Redesigning a nanobody against a Parvicella tangerina protein

The target is the DUF3291 domain-containing protein from Parvicella tangerina: MYVTVTYLRLKSPLKLFAFLKHVYHIMAQLRESDAKKYTTKGKFMNHYTVSLWPNEKSLKKFARSGAHQKAMKDISNIASEVKVYTYKSDTLPSWTKAKRLLNDNT

The starting nanobody, numbered sequentially along its chain, is: QVQLVESGGGSVQAGGSLRLSCAASGNTSSIKIVGWFRQAPGKEREGVAALLPDFGLTYYADSVKGRFTVSLDNAKNTVYLQMNSLKPEDTALYYCAATTNPDRITDFLERNFDYWGQGTQVTVSA

Structure prediction before any mutation:
């Protein structure tokens, strides 16, 4: 299976609710996707997501469509920094490991 | 329609704790985002925290750095703001707000919330 780790930093506190609009629709899309597991962690301006996918095709289908695609088109208005790392695994990482993976590979 | 009523405000010394309540009534299943806002005298209203009830997700402003926690009691249709390690600068009128349409949220955050409570005062003395 494949794991994707994503990090986003907001441009300013004023972007919080614009970001939450996108998060609502992305989470609805994720709930209807082929994702096996997912969880998110947000603190202050920094937001992380980890998700587990049966194969790379399912991940690409999600990432390139719907609300996720719409959010990516607006991302430069919302985020000052975005990091993404994808690797083979059958389990979600701990938050400590997720942050290390992003730091080491992006 | 949705109605929101805040309670739990009061006076406390610095370092103390308070729990605010936001009781929702009416068509509460339509609520997509709940926000906590505050306004200090002479200042603009600012967002403090948010909750996405459908997903159990919470978000916080930098100014409340792990001191504040949002939670939801679905059985009571009530959102809580637990405020710990309170500081004099937390003194403000606190509002809860809700929207039923997240697509209306823009850079003018408070204007896009459809329903507002009347507010509850929090006063933190040094």
């Amino acid at each position: 299976m494949y794991v994707t780790v994503t990090y986003l930093r907001l441009k300013s506190p004023l972007k919080l609710f614009a970001f939450l609009k996108h998060v609502y629709h992305i989470m609805a899309q994720l709930r209807e996707s082929d994702a096996k597991k997912y969880t998110t962690k947000g603190k202050f301006m920094n937001h992380y997501t980890v998700s587990l996918w049966p194969n790379e095709k399912s991940l690409k289908k999600f990432a390139r469509s719907g609300a996720h695609q719409k959010a990516m088109k607006d991302i430069s208005n919302i985020a000052s920094e975005v990091k993404v790392y994808t690797y083979k695994s059958d389990t979600l990482p701990s938050w400590t490991k997720a942050k290390r993976l992003l730091n080491d590979n992006t | 329609q949705v109605q929101l009523v805040e309670s739990g405000g009061g006076s406390v010394q610095a370092g103390g704790s308070l729990r605010l309540s936001c009781a929702a009534s009416g068509n509460t299943s339509s609520i997509k985002i709940v926000g906590w806002f505050r306004q200090a005298p002479g200042k603009e209203r600012e967002g403090v925290a948010a909750l996405l009830p459908d997903f159990g997700l919470t978000y916080y402003a930098d100014s409340v750095k792990g001191r504040f926690t949002v939670s939801l009691d679905n059985a009571k249709n009530t959102v809580y703001l637990q405020m710990n390690s309170l500081k004099p600068e937390d003194t403000a009128l606190y509002y809860c707000a809700a929207t039923t349409n997240p697509d209306r949220i823009t850079d003018f955050l408070e204007r896009n919330f459809d329903y507002w409570g009347q507010g509850t005062q929090v006063t933190v003395s040094a």

All structures and binding effects here are model predictions, so experiments might show something different.

The first candidate, p.Pro102Gln in CDR3, behaves as a weaker predicted binder than the start. Neither version settles into a reliable position on the target, so contacts cannot explain the drop.

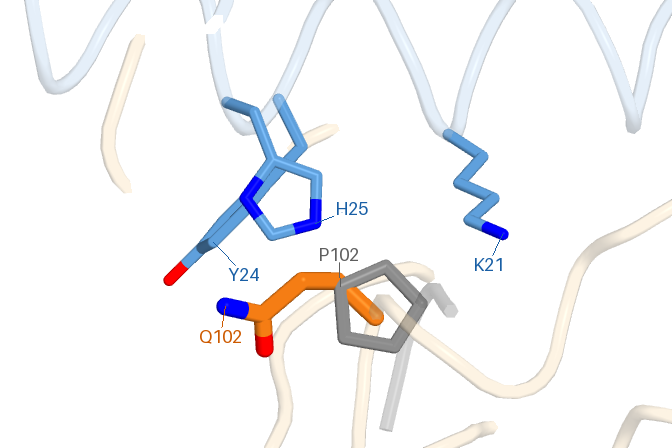
The p.Pro102Gln replacement near target Lys21, Tyr24 and His25, with the old side chain gray, the new one orange and target residues blue. Each close-up shows one of several predicted models, with close polar atoms joined by dashes; the text counts only contacts that most of the models share.

The model suggests that p.Lys32Arg, p.Leu57Gly and p.Asp103Glu, one in each CDR, together leave affinity lower than before. The binding position remains uncertain, and the start stays the running best.

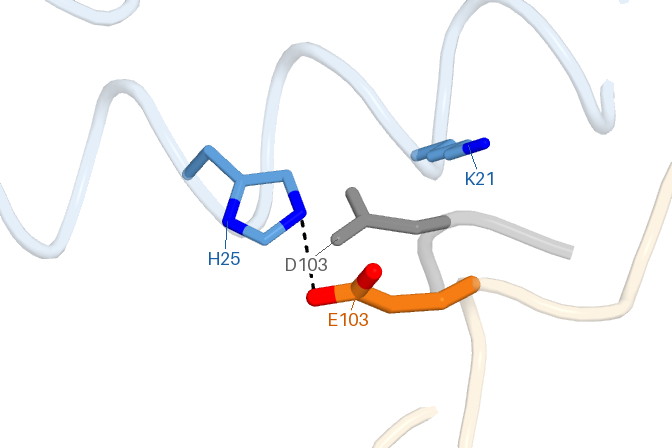
The p.Asp103Glu replacement with target Lys21 and His25.

Here's what p.Phe55Ile in CDR2, with p.Asp107Trp and p.Leu109Val in CDR3, does to this binder: it lowers predicted affinity. Again there is no trustworthy interface to interpret.

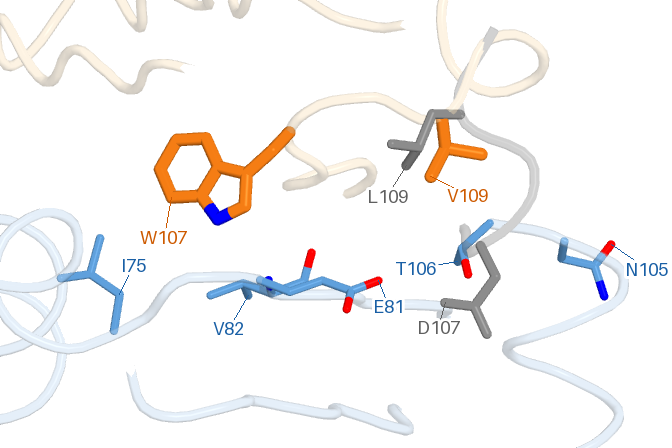
The p.Asp107Trp and p.Leu109Val replacements near target Ile75, Glu81 and Val82, with the old binder overlaid on the new pose.

Here's my read on p.Thr99Asp, p.Asp107Trp and p.Arg111Asp, all in CDR3: probably a large gain in predicted affinity. A defined interface now appears. Binder Asp99 forms a salt bridge with target Lys21, and Trp107 lays its broad ring against target Lys15, Ala18, Asp74, Asn77 and Ile78. Binder Asp111 makes no lasting contact. Charge pairing and buried surface plausibly help, but no single replacement can take the credit, and Trp107 was also in the previous candidate. This trio becomes the running best.

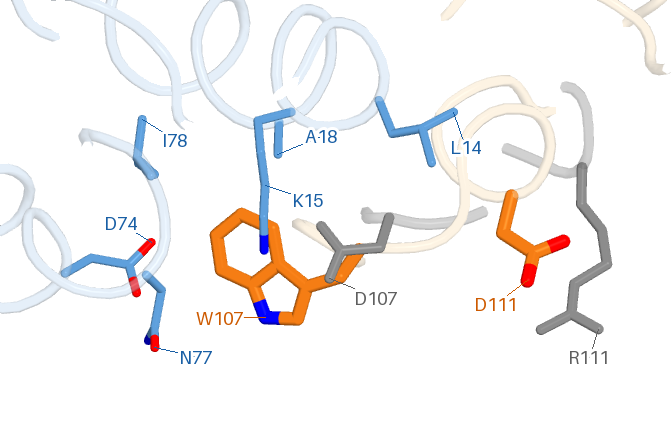
The p.Asp107Trp and p.Arg111Asp replacements with target Lys15, Ala18, Asp74, Asn77 and Ile78.

The predicted outcome of p.Arg104Ser in CDR3 is a less stable complex. The arginine sits close to the like charge of target Lys21, but also hydrogen-bonds to it through the backbone. Serine only grazes that lysine, and binder Asp54 loses its hydrogen bond to target Tyr24. Relieving the repulsion apparently does not make up for the disturbance.

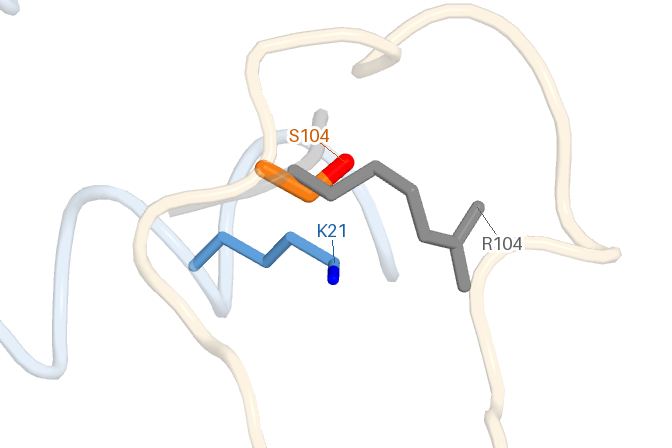
The p.Arg104Ser replacement with target Lys21.

The p.Ser29Asp variant's predicted binding roughly parallels the running best. Neither residue at this CDR1 position keeps contact with the target, which probably explains why the added charge matters little. Serine stays.

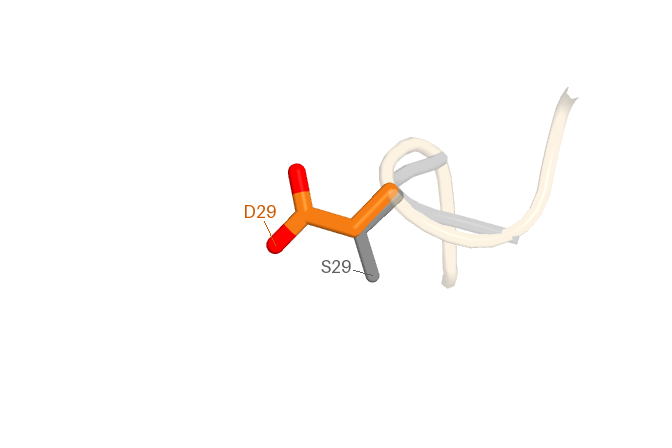
The p.Ser29Asp replacement, with no target residue near enough to draw.

Variant p.Phe108Asn behaves as an improved binder in the model. Neither side chain at this CDR3 position engages the target steadily, and binder Asn101 even loses a backbone hydrogen bond to target Lys21, so contacts don't explain the gain. Perhaps a small polar residue suits the loop better. Asn108 joins the running best.

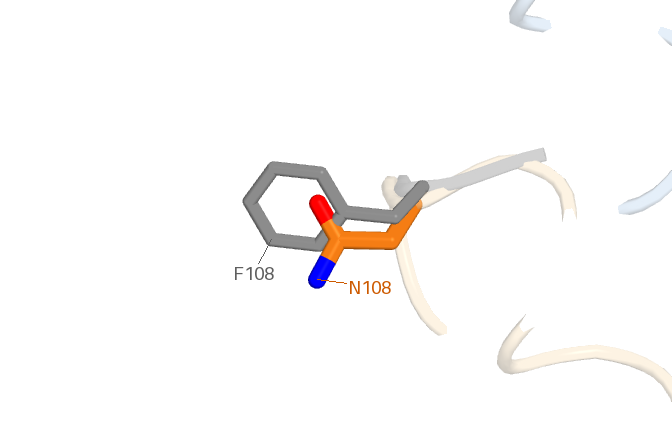
The p.Phe108Asn replacement, with no target residue in drawing range.

The model suggests that p.Lys32Arg, p.Leu109Met and p.Phe113Pro leave affinity far lower than before. Binder Arg32 adds a hydrogen bond to target Tyr24, and Pro113 still meets target Phe17. However, Met109 gives up the leucine's hold on target Leu14 and Phe17, and binder Ala50 also leaves Phe17. A loosened hydrophobic patch may be the cost, though the replacements can't be separated here.

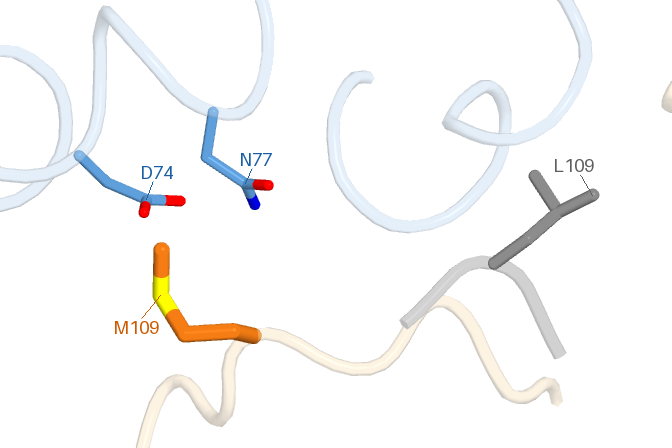
The p.Leu109Met replacement near target Asp74 and Asn77, with the old binder overlaid on the new pose.

Here's what p.Phe113Pro does by itself: it lowers predicted affinity, though less than that trio. Proline still touches target Phe17, but the binder shifts, losing contacts from its Ala50 to Phe17 and its Ala61 to target Phe44. A small, backbone-constraining ring seems a poor substitute for an aromatic one.

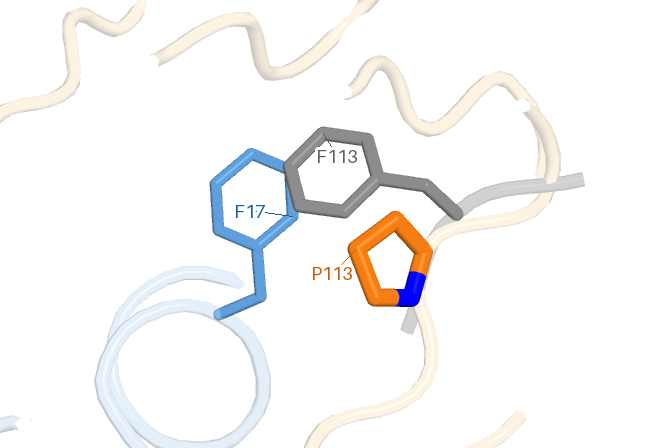
The p.Phe113Pro replacement with target Phe17.

My read on p.Pro102Trp is a likely large loss in predicted affinity. In the running best, the proline nestles against target Lys21, Tyr24 and His25, with a backbone hydrogen bond to His25. With tryptophan, the model can no longer place the binder reliably. Glutamine also fared worse here, suggesting that proline's compact rigidity matters.

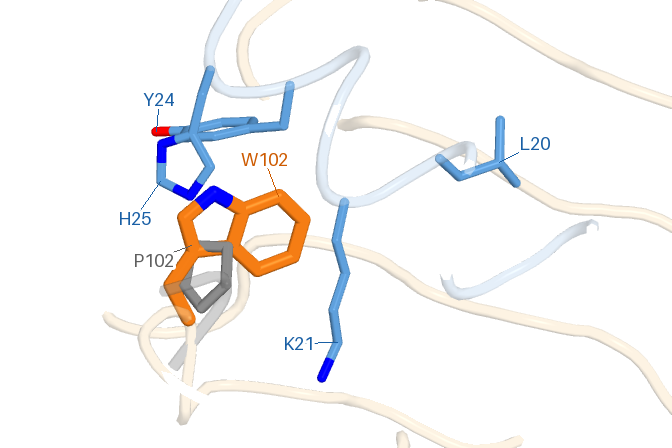
The p.Pro102Trp replacement with target Leu20, Lys21, Tyr24 and His25.

The predicted outcome of p.Lys32Arg alone is an essentially unchanged complex. Arginine keeps the lysine's charge and its contact with target Tyr24, adding a hydrogen bond to that residue, while binder Asn101 regains its bond to target Lys21. Extra hydrogen bonds need not bring a gain, and lysine stays.

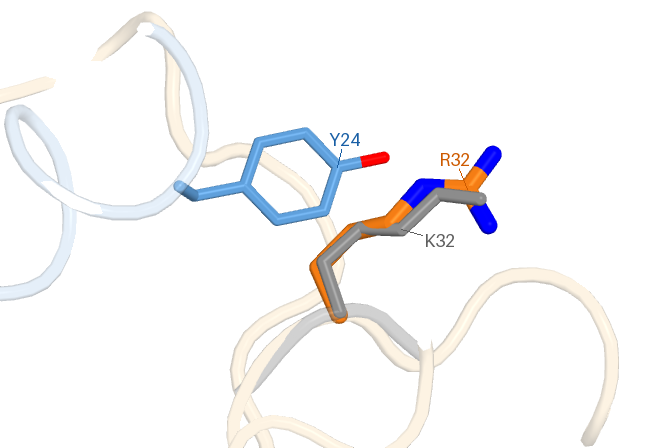
The p.Lys32Arg replacement with target Tyr24.

With p.Val34Met, p.Asn101Leu and p.Leu109Met, predicted binding underperforms the running best. Binder position 34 stays off the target, and Met109 this time keeps target Leu14 and Phe17. Binder Leu101 makes a backbone hydrogen bond to target Lys21, which the asparagine only brushed, but binder Asn112 loses a hydrogen bond to that lysine. That trade may contribute.

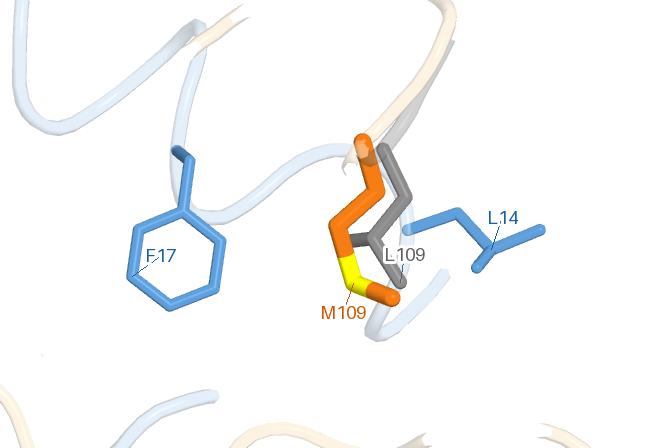
The p.Leu109Met replacement with target Leu14 and Phe17.

Variant p.Lys32Met behaves as a severely compromised binder in the model. Methionine retains target Tyr24 and also reaches target Lys21, but binder Pro102 comes away from target Tyr24 and His25, and binder Asp103 loses its hydrogen bond to His25. Since arginine is tolerated, a positive tip here may help hold CDR3 in place.

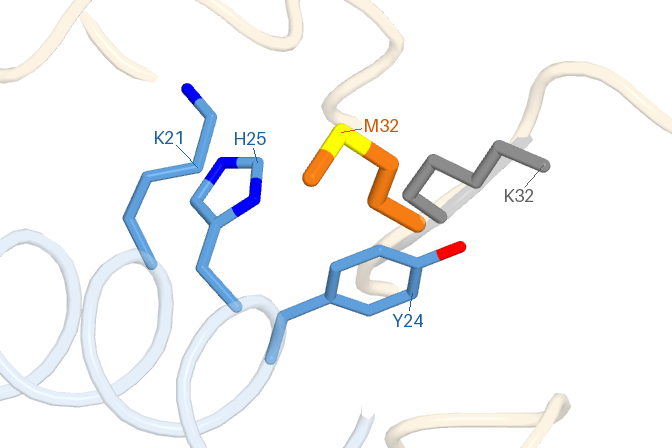
The p.Lys32Met replacement with target Lys21, Tyr24 and His25.

The model suggests that p.Lys32Arg, p.Thr100Val and p.Asn101Leu leave affinity lower. Binder Arg32 again bonds to target Tyr24, and position 100 stays out of contact. Binder Leu101 now lies against target Lys21, Tyr24 and His25, while the pose shifts and binder Pro102 loses Tyr24 and its backbone bond to His25. The leucine may be competing for the proline's site, although it is never tested alone.

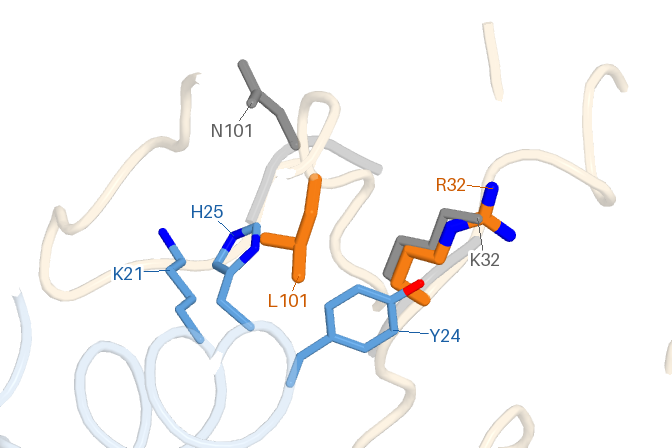
The p.Asn101Leu and p.Lys32Arg replacements with target Lys21, Tyr24 and His25.

Here's what p.Lys32Arg, p.Arg104Ser and p.Trp107Asp do together: they lower predicted affinity. Binder Asp107 trades the tryptophan's wide footprint for a salt bridge with target Lys15 and a hydrogen bond to target Asn77. Binder Ser104 keeps the backbone bond to target Lys21 this time. Because that serine already hurt by itself, the loss can't be pinned on removing tryptophan.

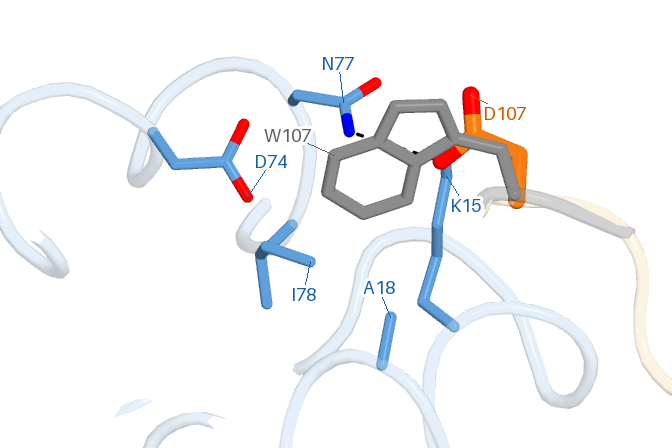
The p.Trp107Asp replacement with target Lys15, Ala18, Asp74, Asn77 and Ile78.

My read on p.Leu52Tyr in CDR2 is probably a steep fall in predicted affinity. Like leucine, tyrosine contacts target Leu20, Val23 and Tyr24, and it adds a hydrogen bond to the Leu20 backbone. Yet binder Ala50, Asp54 and Leu109 lose their packing against target Phe17, Tyr24 and Leu14, respectively. The larger ring may wedge the surfaces apart.

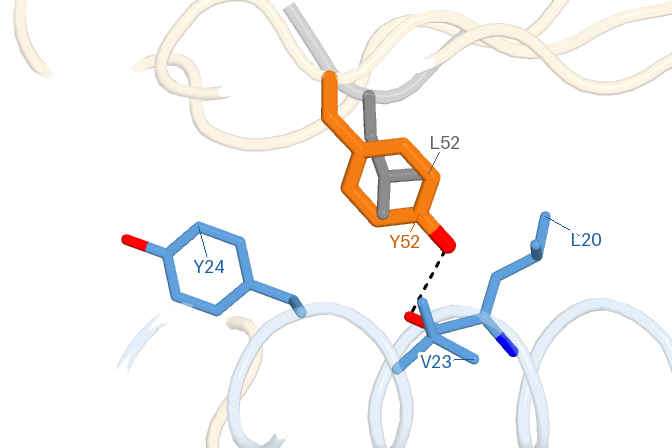
The p.Leu52Tyr replacement with target Leu20, Val23 and Tyr24.

The predicted outcome of p.Lys32Ser, p.Phe55Tyr and p.Ile105Leu is a much less stable complex. Binder Tyr55 hydrogen-bonds to the backbone of target Tyr24 and Ala28 but no longer packs against Ala28, and binder Leu105 loses the isoleucine's contact with target His22. Binder Ser32 still touches Tyr24 but lacks a positive charge, as methionine did. Any of these could contribute.

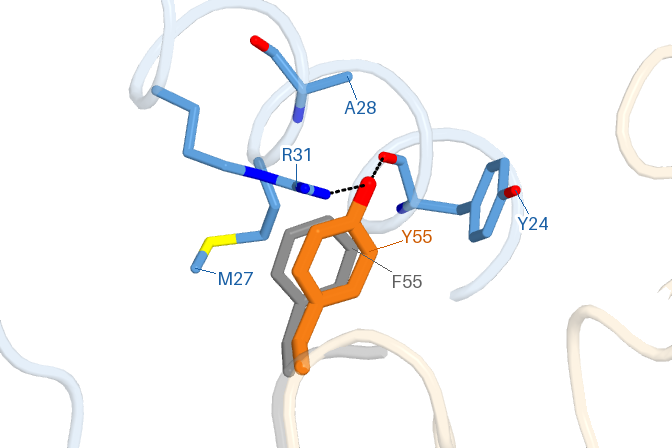
The p.Phe55Tyr replacement with target Tyr24, Met27, Ala28 and Arg31.

With p.Leu57Pro, p.Arg104Phe and p.Asn112Thr, predicted binding falls far short of the running best. Binder Pro57 only skims target Met27, where leucine rested snugly. Binder Phe104 and Thr112 keep their backbone bonds to target Lys21, but threonine loses the asparagine's additional hydrogen bond and packing there. Weakening both CDR2 and CDR3 plausibly explains the loss, though the shares are unknown.

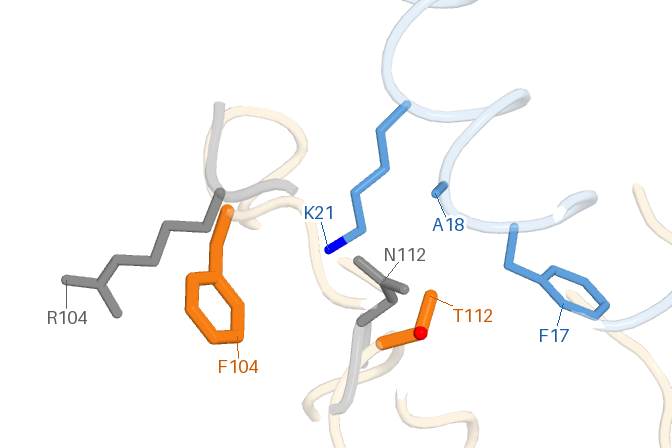
The p.Asn112Thr and p.Arg104Phe replacements with target Phe17, Ala18 and Lys21.

The overall best carries p.Thr99Asp, p.Asp107Trp, p.Phe108Asn and p.Arg111Asp. It is predicted to bind far better than the start, with moderate confidence in its interface: QVQLVESGGGSVQAGGSLRLSCAASGNTSSIKIVGWFRQAPGKEREGVAALLPDFGLTYYADSVKGRFTVSLDNAKNTVYLQMNSLKPEDTALYYCAADTNPDRITWNLEDNFDYWGQGTQVTVSA

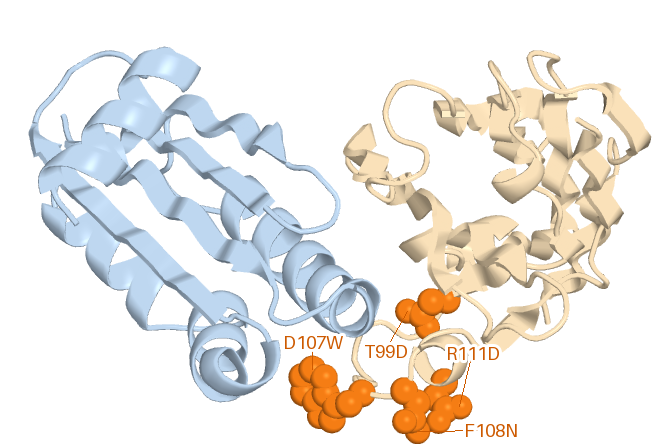
The whole final complex, with the target pale blue, the binder pale orange and side chains that differ from the start as orange spheres.

The predictions favor a binder that covers the target's helical face from Leu14 to Arg31. Around target Lys21, they favor an acidic partner in binder Asp99, with hydrogen bonds from Arg104 and Asn112. Around target Tyr24 and His25, they favor compact Pro102, hydrogen-bonding Asp54 and Asp103, and lysine or arginine at binder position 32.

Nonpolar side chains carry much of the rest. Binder Leu109 and Phe113 cover target Phe17, Leu52 fits against target Leu20 and Val23, and Phe55 and Leu57 meet target Met27. Binder Trp107 spans target Ala18 and Ile78, while framework Tyr60 pairs its backbone with target Phe44. Off the interface, asparagine is preferred to phenylalanine at binder position 108.

In the binder, the predictions argue against large rings at 52 and 102, proline at 113, serine at 104 and an uncharged residue at 32. They also discourage trading an established fit for an extra hydrogen bond.